The starting design was a 120-residue nanobody modelled against chicken hematopoietic prostaglandin D synthase, with all its CDR loops resting on a surface of helices and loops.

Target sequence: PNYKLTYFNLRGRAEICRYLFAYAGIKYEDHRLEGADWPKIKPTIPFGKVPILEVDGVIIHQSLAIARYLARESGLAGQTPVEQALADAIVDTIDDFMMLFPWAEKNQDVKEKAFNDILTNKAPELLKDLDTFLGDKKWFVGKSVTWADFYWDVCSTTLLSYKADLADKYPRLLALRDRVEALPAIAAWIQKRPKTAI

Starting nanobody: QVQLVESGGGLVQPGGSLRLSCAASGFLFSMSFMTWVRQAPGKGPEWIAVIHNGVPEYRTDSTKGRFTISRDNAKNTLYLQMTSLKPEDTALYYCAKLWFVDGEFEISYRGPGTQVTVSS

The predicted pose of the binder on its target:
Amino acid sequence: PNYKLTYFNLRGRAEICRYLFAYAGIKYEDHRLEGADWPKIKPTIPFGKVPILEVDGVIIHQSLAIARYLARESGLAGQTPVEQALADAIVDTIDDFMMLFPWAEKNQDVKEKAFNDILTNKAPELLKDLDTFLGDKKWFVGKSVTWADFYWDVCSTTLLSYKADLADKYPRLLALRDRVEALPAIAAWIQKRPKTAI
Amino acid sequence: QVQLVESGGGLVQPGGSLRLSCAASGFLFSMSFMTWVRQAPGKGPEWIAVIHNGVPEYRTDSTKGRFTISRDNAKNTLYLQMTSLKPEDTALYYCAKLWFVDGEFEISYRGPGTQVTVSS
């Protein structure tokens, strides 16, 4: 199929999709909008939000719906129905936490205070729970990497850019980041992708 | 009250080096996106790089490889290391605190700047 992913020139909510494309070796158009063009383009986008994925002209919206579709198409969603549910649960858990941040807040002081509060007072519980779930396993779910492992790497890259010592108490979670980033296809993507702050 | 105070500018010969500093106060420096911008007479502002706590995003091709942005969060200080300076690098250099709005960075506060003059 012909794939076209549309999002801003950021990692953001599209990066999980880009990891999945890269790992699976799937050719796609990585279409990156400029912010100035967004008001003109937004009315043409179903539900008015990005990312979207076009699959032979059919538009799929919602970043995690897109990512789940790609994970299933590439064998990265889990090997059994239970493993698939567990991978979904980890992704949803991480996403619930990411949704706490006021990404769209325009008042600088309010935004910074909220980010600091969340990273200081709420992140430790998530990290403890993820660390406990990971335990001594190589990957969150099953015997091979899934999109849950990718989502942890994608989201924690952004979180660590806001608070570099966030996961110092959780070396297994940091080691999981290293394992994901050492996968040859992921390493190659990280090197060639546009360098953006978020 | 946000304060940004630049220092380290001056007159330097072509091929020389300078290190600019930006002392920050009145905000959570370690969590903030920061930039160095230069403004030469008769030209638009040029953003040198945007930095948070990861890999900086360099935005001016003519300075890539010669200018390095960095920060010391313990000292609330932003730096610009400039090497192999050329006459065309002559400009007012200022640091700025950024916020991210609608897919783009915007300057929320800037300092008064420090003048860099490259001439023999």
């Amino acid at each position: 199929p012909n794939y076209k992913l549309t999002y801003f020139n950021l990692r953001g909510r599209a990066e999980i999709c880009r990891y999945l494309f890269a790992y699976a070796g799937i050719k796609y158009e990585d279409h990156r909008l400029e912010g100035a063009d967004w008001p003109k383009i937004k009315p043409t986008i179903p539900f008015g939000k990005v990312p979207i994925l076009e699959v032979d002209g059919v538009i799929i919206h919602q970043s995690l719906a897109i990512a789940r579709y790609l994970a299933r198409e590439s064998g990265l969603a889990g090997q059994t129905p239970v493993e698939q549910a567990l991978a979904d649960a980890i992704v949803d858990t991480i996403d619930d936490f990411m949704m706490l941040f006021p990404w769209a807040e325009k008042n600088q002081d309010v935004k910074e205070k909220a980010f600091n509060d969340i990273l200081t007072n709420k992140a430790p519980e998530l990290l403890k729970d993820l660390d406990t779930f990971l335990g001594d396993k190589k990957w969150f779910v099953g015997k091979s990497v899934t999109w849950a492992d990718f989502y942890w790497d994608v989201c924690s890259t952004t979180l660590l850019s806001y608070k570099a010592d966030l996961a110092d108490k959780y070396p297994r979670l940091l080691a999981l980041r290293d394992r994901v980033e050492a996968l040859p296809a992921i390493a190659a993507w990280i090197q060639k992708r546009p360098k953006t702050a978020i | 009250q946000v304060q940004l105070v630049e220092s380290g500018g001056g007159l330097v010969q072509p091929g020389g080096s300078l290190r600019l500093s930006c002392a920050a106060s009145g905000f959570l420096f370690s969590m903030s996106f920061m930039t160095w911008v230069r403004q030469a007479p008769g030209k638009g502002p040029e953003w040198i790089a945007v930095i948070h706590n990861g890999v900086p995003e360099y935005r001016t091709d003519s300075t890539k490889g010669r200018f390095t942005i960095s920060r010391d969060n313990a000292k609330n200080t932003l730096y610009l290391q400039m090497t192999s300076l050329k006459p065309e690098d002559t400009a007012l250099y200022y640091c700025a605190k950024l916020w991210f709005v609608d897919g783009e960075f915007e300057i929320s506060y800037r300092g008064p700047g420090t003048q860099v003059t490259v001439s023999s």

Residues are numbered sequentially along each chain, not by an antibody scheme. CDR1 lay against the target helix bearing E112, F115 and N116, CDR2 met target S161, Y162 and T196, and CDR3 reached target L10, I198 and the stretch from K106 to E112. Every structure and outcome here reflects a computed view of the interface rather than a laboratory measurement.

Step 1 introduced M31L in CDR1, where methionine had rested on target F115 and N116. The mutation was predicted to impair binding, and the starting design remained the current lead. No reliable pose emerged, so a poorer fit of the shorter, branched leucine was only a conjecture.

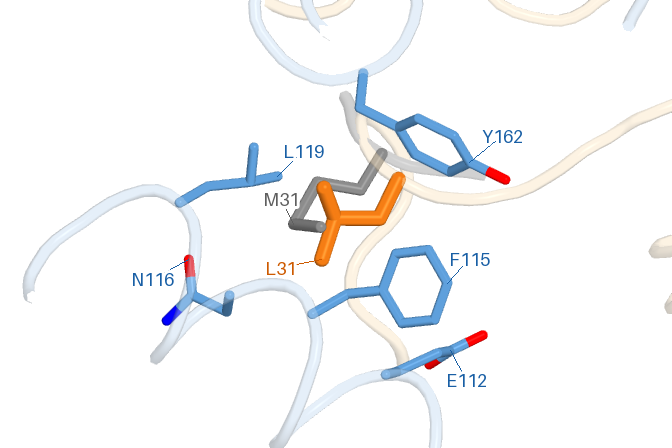
M31L beside target E112, F115, N116 and Y162, with the old side chain in gray, the new one in orange and target residues in blue. In every panel, a dashed line is a polar contact in that particular model; the text counts only contacts that most of the models share.

Step 2 made D102W in CDR3, replacing an aspartate that only grazed target K106. Predicted affinity was lower. The complex could not be modelled with confidence, although a bulky indole may have suited the neighborhood of a lysine less well than a small acid.

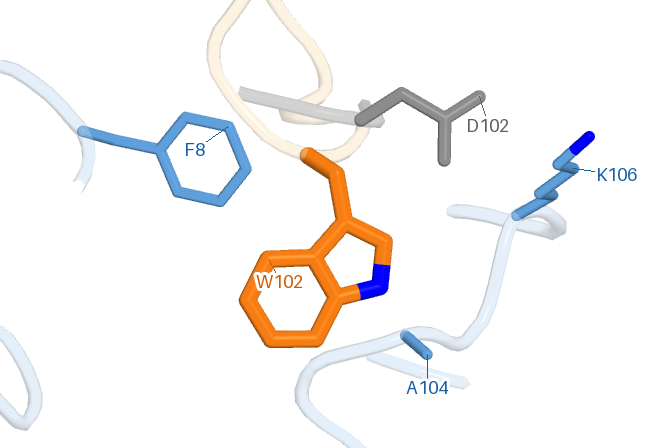
D102W with target F8, A104 and K106.

In step 3, L28Y altered a CDR1 leucine that lay against target E112 and N116. Predicted binding was essentially unchanged, and leucine was retained. The placement of the tyrosine was too uncertain to interpret.

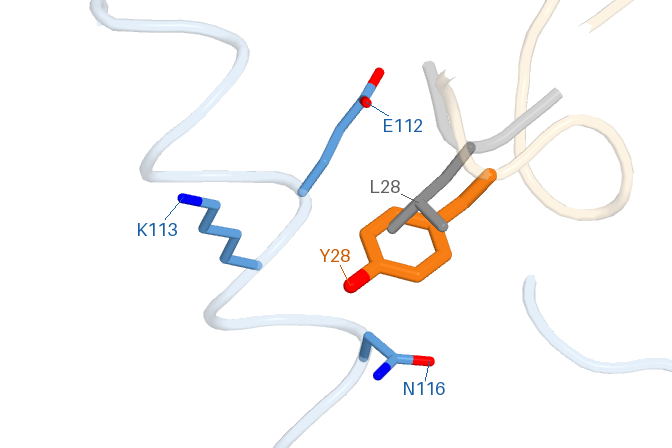
L28Y with target E112, K113 and N116.

Step 4 tested M31N, putting a short amide where methionine had contacted target F115 and N116. This was predicted to destabilize the complex. There was no dependable structure, but asparagine plausibly offered too little reach and nonpolar surface for this face of the helix.

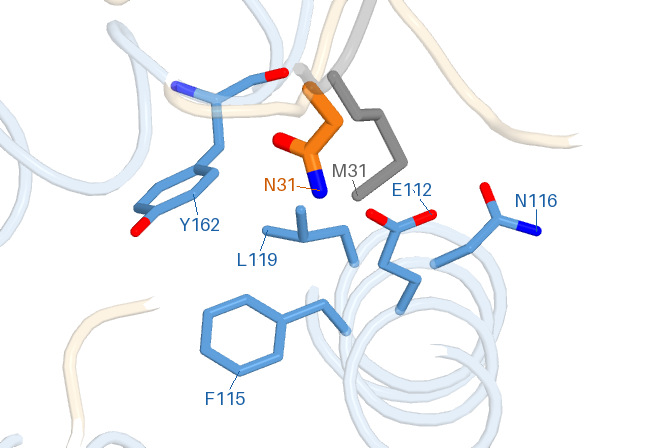
M31N with target E112, F115, N116, L119 and Y162.

Step 5, K97Y, replaced the CDR3 lysine that formed a salt bridge with target E112. Predicted binding was reduced. The resulting pose was unreliable, but tyrosine cannot supply a positive charge, making loss of the ion pair a likely cause.

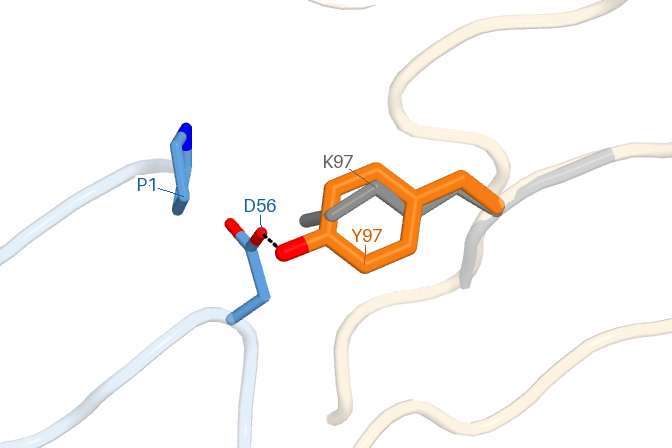
K97Y with target P1 and D56, the old binder superimposed on the new pose.

Step 6 brought N53L to CDR2, where asparagine touched target S161 and hydrogen-bonded to its backbone. The mutation was predicted to impair binding. Although the new arrangement remained uncertain, a leucine side chain cannot make that hydrogen bond, which may account for the result.

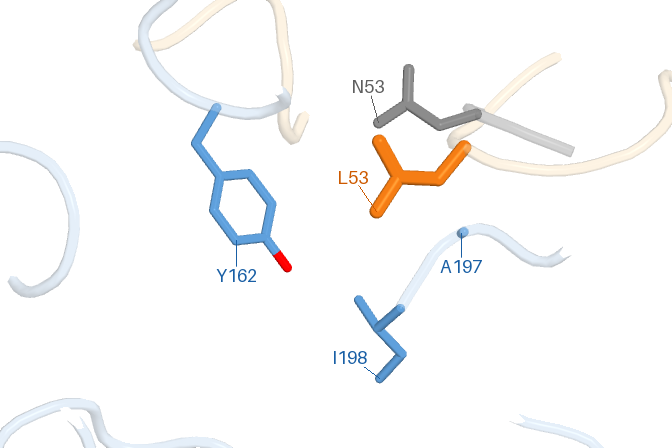
N53L with target Y162, A197 and I198, the old binder superimposed on the new pose.

In step 7, E57F exchanged a CDR2 glutamate lying against target T196 for an aromatic ring. Predicted affinity was lower, and the starting design stayed the current lead. Without a trustworthy pose, the effects of added bulk and lost polarity could not be separated.

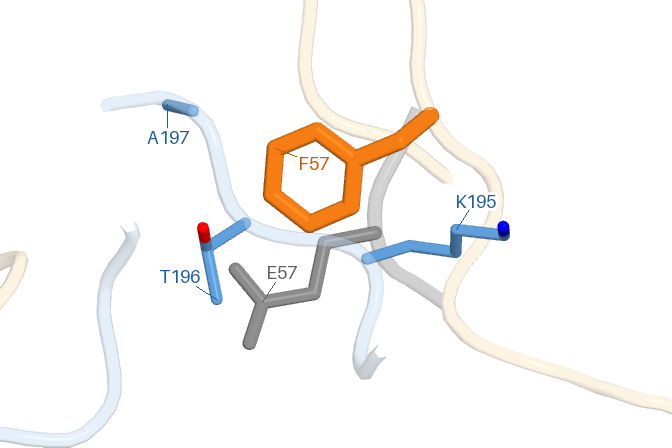
E57F with target K195, T196 and A197.

Step 8 introduced W99N in CDR3, where tryptophan had lain across target K106, N107 and Q108. Predicted binding was greatly improved, and this variant became the current lead. N99 kept contact with Q108 and hydrogen-bonded to the K106 backbone, while binder E57 gained a hydrogen bond to the backbone of target A197. A compact amide probably matched this polar stretch better than an indole and may have let the nanobody settle more favorably.

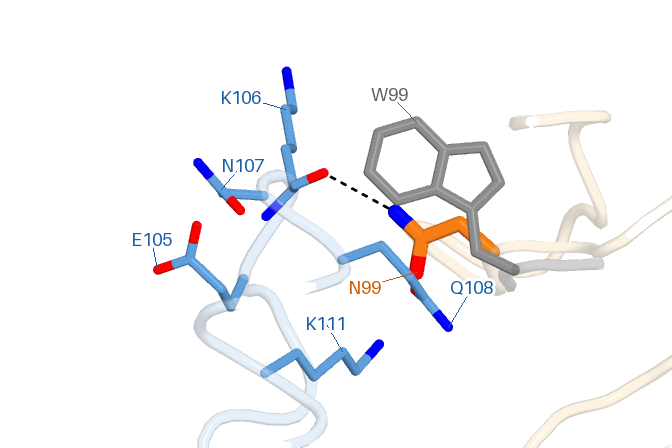
W99N with target E105, K106, N107, Q108 and K111.

Step 9 applied E57Q, neutralizing the glutamate that now touched target T196 and bonded to the A197 backbone. The change was predicted to destabilize the complex and was dropped. Q57 bonded to the T196 backbone instead. Binder D102 gained a salt bridge with target K106, among other new contacts, but binder F33 lost target I198, and binder H52 and N53 lost some interactions with target S161. These losses may have outweighed the gains.

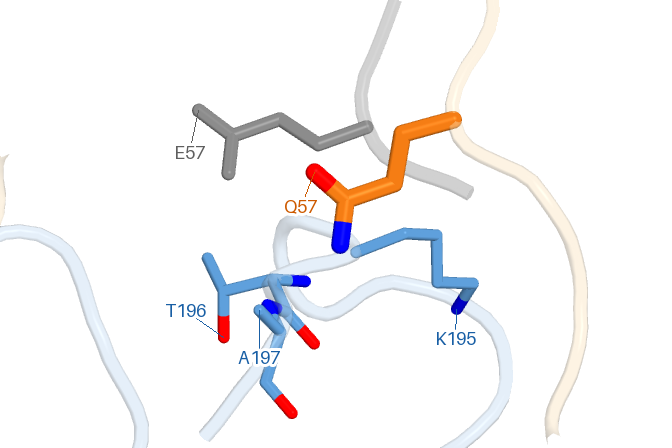
E57Q with target K195, T196 and A197.

Step 10 placed M31L in the W99N background, where methionine still leaned on target F115 and N116. Predicted affinity was lower than for the current lead. L31 touched target N116 and Y162, and binder N99 gained hydrogen bonds to target E105, Q108 and K111. However, binder E57 lost its hold on target T196 and A197, suggesting a shift that helped one part of the interface at the expense of another.

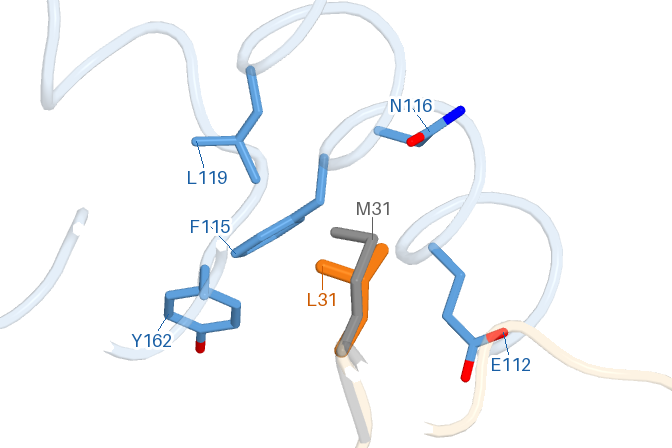
M31L with target E112, F115, N116, L119 and Y162.

In step 11, H52L replaced a CDR2 histidine that sat against target S161 and Y162 and hydrogen-bonded to S161. The mutation was predicted to improve binding, making H52L/W99N the current lead. L52 kept both neighbors without the hydrogen bond. Binder N53 gained a main-chain hydrogen bond with the S161 backbone, and binder M31 reached Y162. Leucine probably suited the tyrosine ring while allowing the backbones to pair.

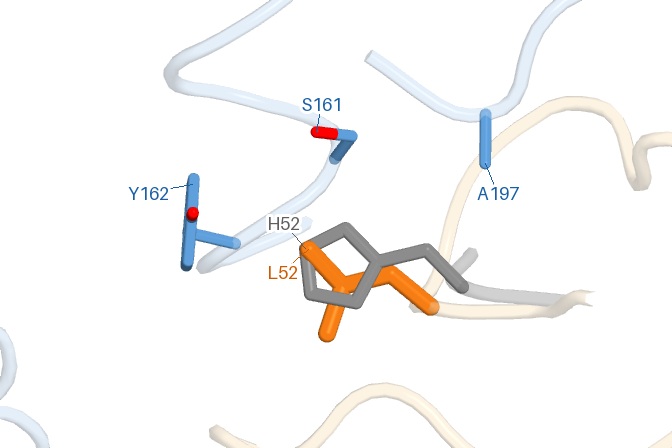
H52L with target S161, Y162 and A197.

Step 12 tested E57Q in this background, where glutamate contacted target K195, T196 and A197 and bonded to the A197 backbone. Predicted binding was reduced, so glutamate stayed. Q57 preserved all these interactions, leaving no local explanation. Farther away, binder E104 gained contact with target A36, binder M31 lost target N116, and binder K97 and L98 lost hydrogen bonds to target Q108. A negative charge near K195 may have helped orient the nanobody.

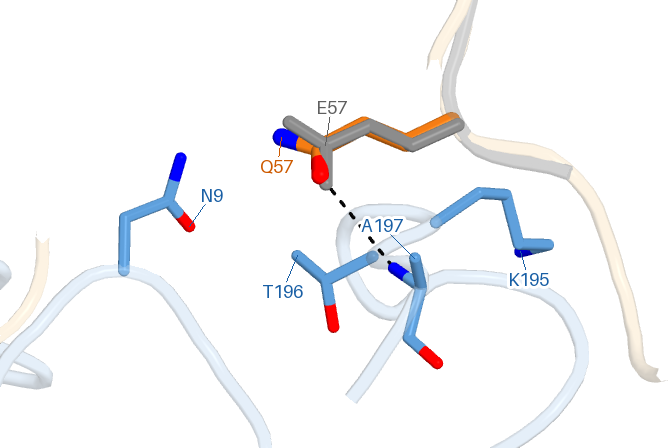
E57Q with target N9, K195, T196 and A197.

Step 13 made E104F in CDR3, where glutamate had touched target G35. Predicted affinity was higher, and H52L/W99N/E104F became the current lead. F104 nestled against target F8, E34, G35 and W38, although binder N53 lost its packing against target S161. The ring likely complemented the aromatic F8 and W38, and removing a negative charge beside E34 may also have helped.

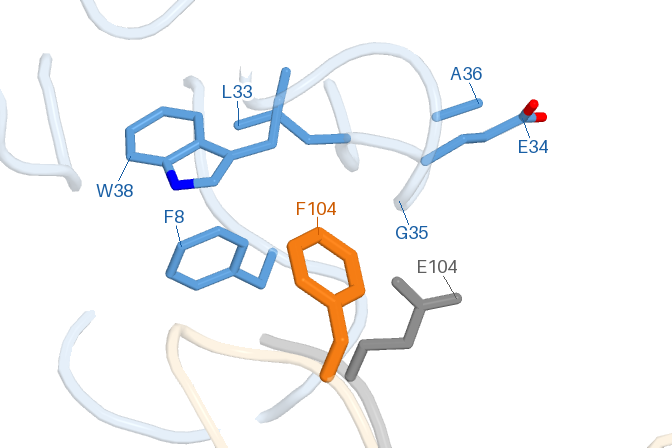
E104F with target F8, E34, G35 and W38.

Step 14 introduced M31L when methionine was contacting target E112, N116, L119 and Y162. Predicted binding was about the same, and the current lead was kept. L31 met target F115, N116 and Y162. Binder L28 gained a backbone hydrogen bond to E112, while binder N53 and V55 picked up packing against target S161 and K195, respectively, perhaps offsetting leucine's shorter reach.

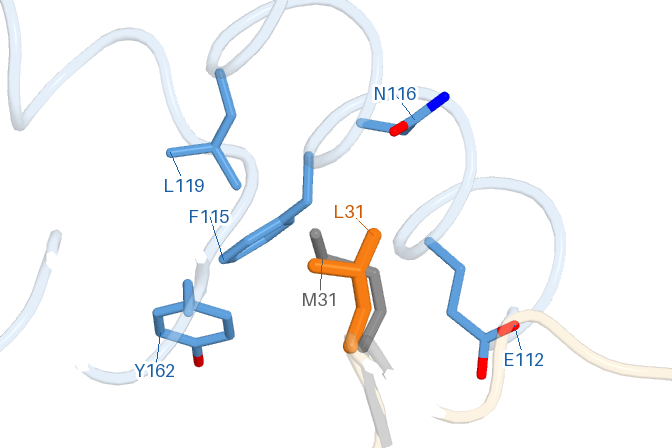
M31L with target E112, F115, N116, L119 and Y162.

The best design overall was H52L/W99N/E104F, with a confidently modelled interface and a predicted affinity far higher than that of the starting design.

Final nanobody: QVQLVESGGGLVQPGGSLRLSCAASGFLFSMSFMTWVRQAPGKGPEWIAVILNGVPEYRTDSTKGRFTISRDNAKNTLYLQMTSLKPEDTALYYCAKLNFVDGFFEISYRGPGTQVTVSS

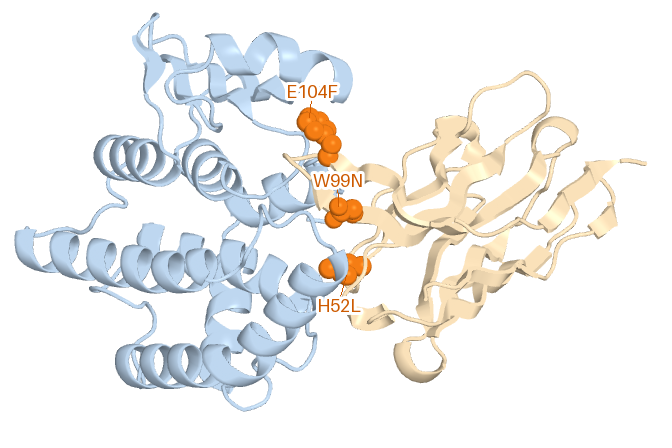
The final complex, with the target in pale blue, the binder in pale orange and the H52L/W99N/E104F side chains as orange spheres.

For this target, the predictions favored a small polar amide at binder position 99 beside target Q108, an aliphatic side chain at 52 against target S161 and Y162, and an aromatic ring at 104 against target F8 and W38. They also favored keeping binder K97 for its salt bridge with target E112, N53 for hydrogen bonding to the target S161 backbone, and an acidic E57 beside target K195 to A197. At binder position 31, flexible methionine was the safest choice, as leucine at best matched it. Binder S32, F33 and F100 also formed part of the modelled interface but were never varied. The predictions argued against glutamine or phenylalanine at 57, tryptophan at 99 or 102, tyrosine at 97, leucine at 53 and asparagine at 31.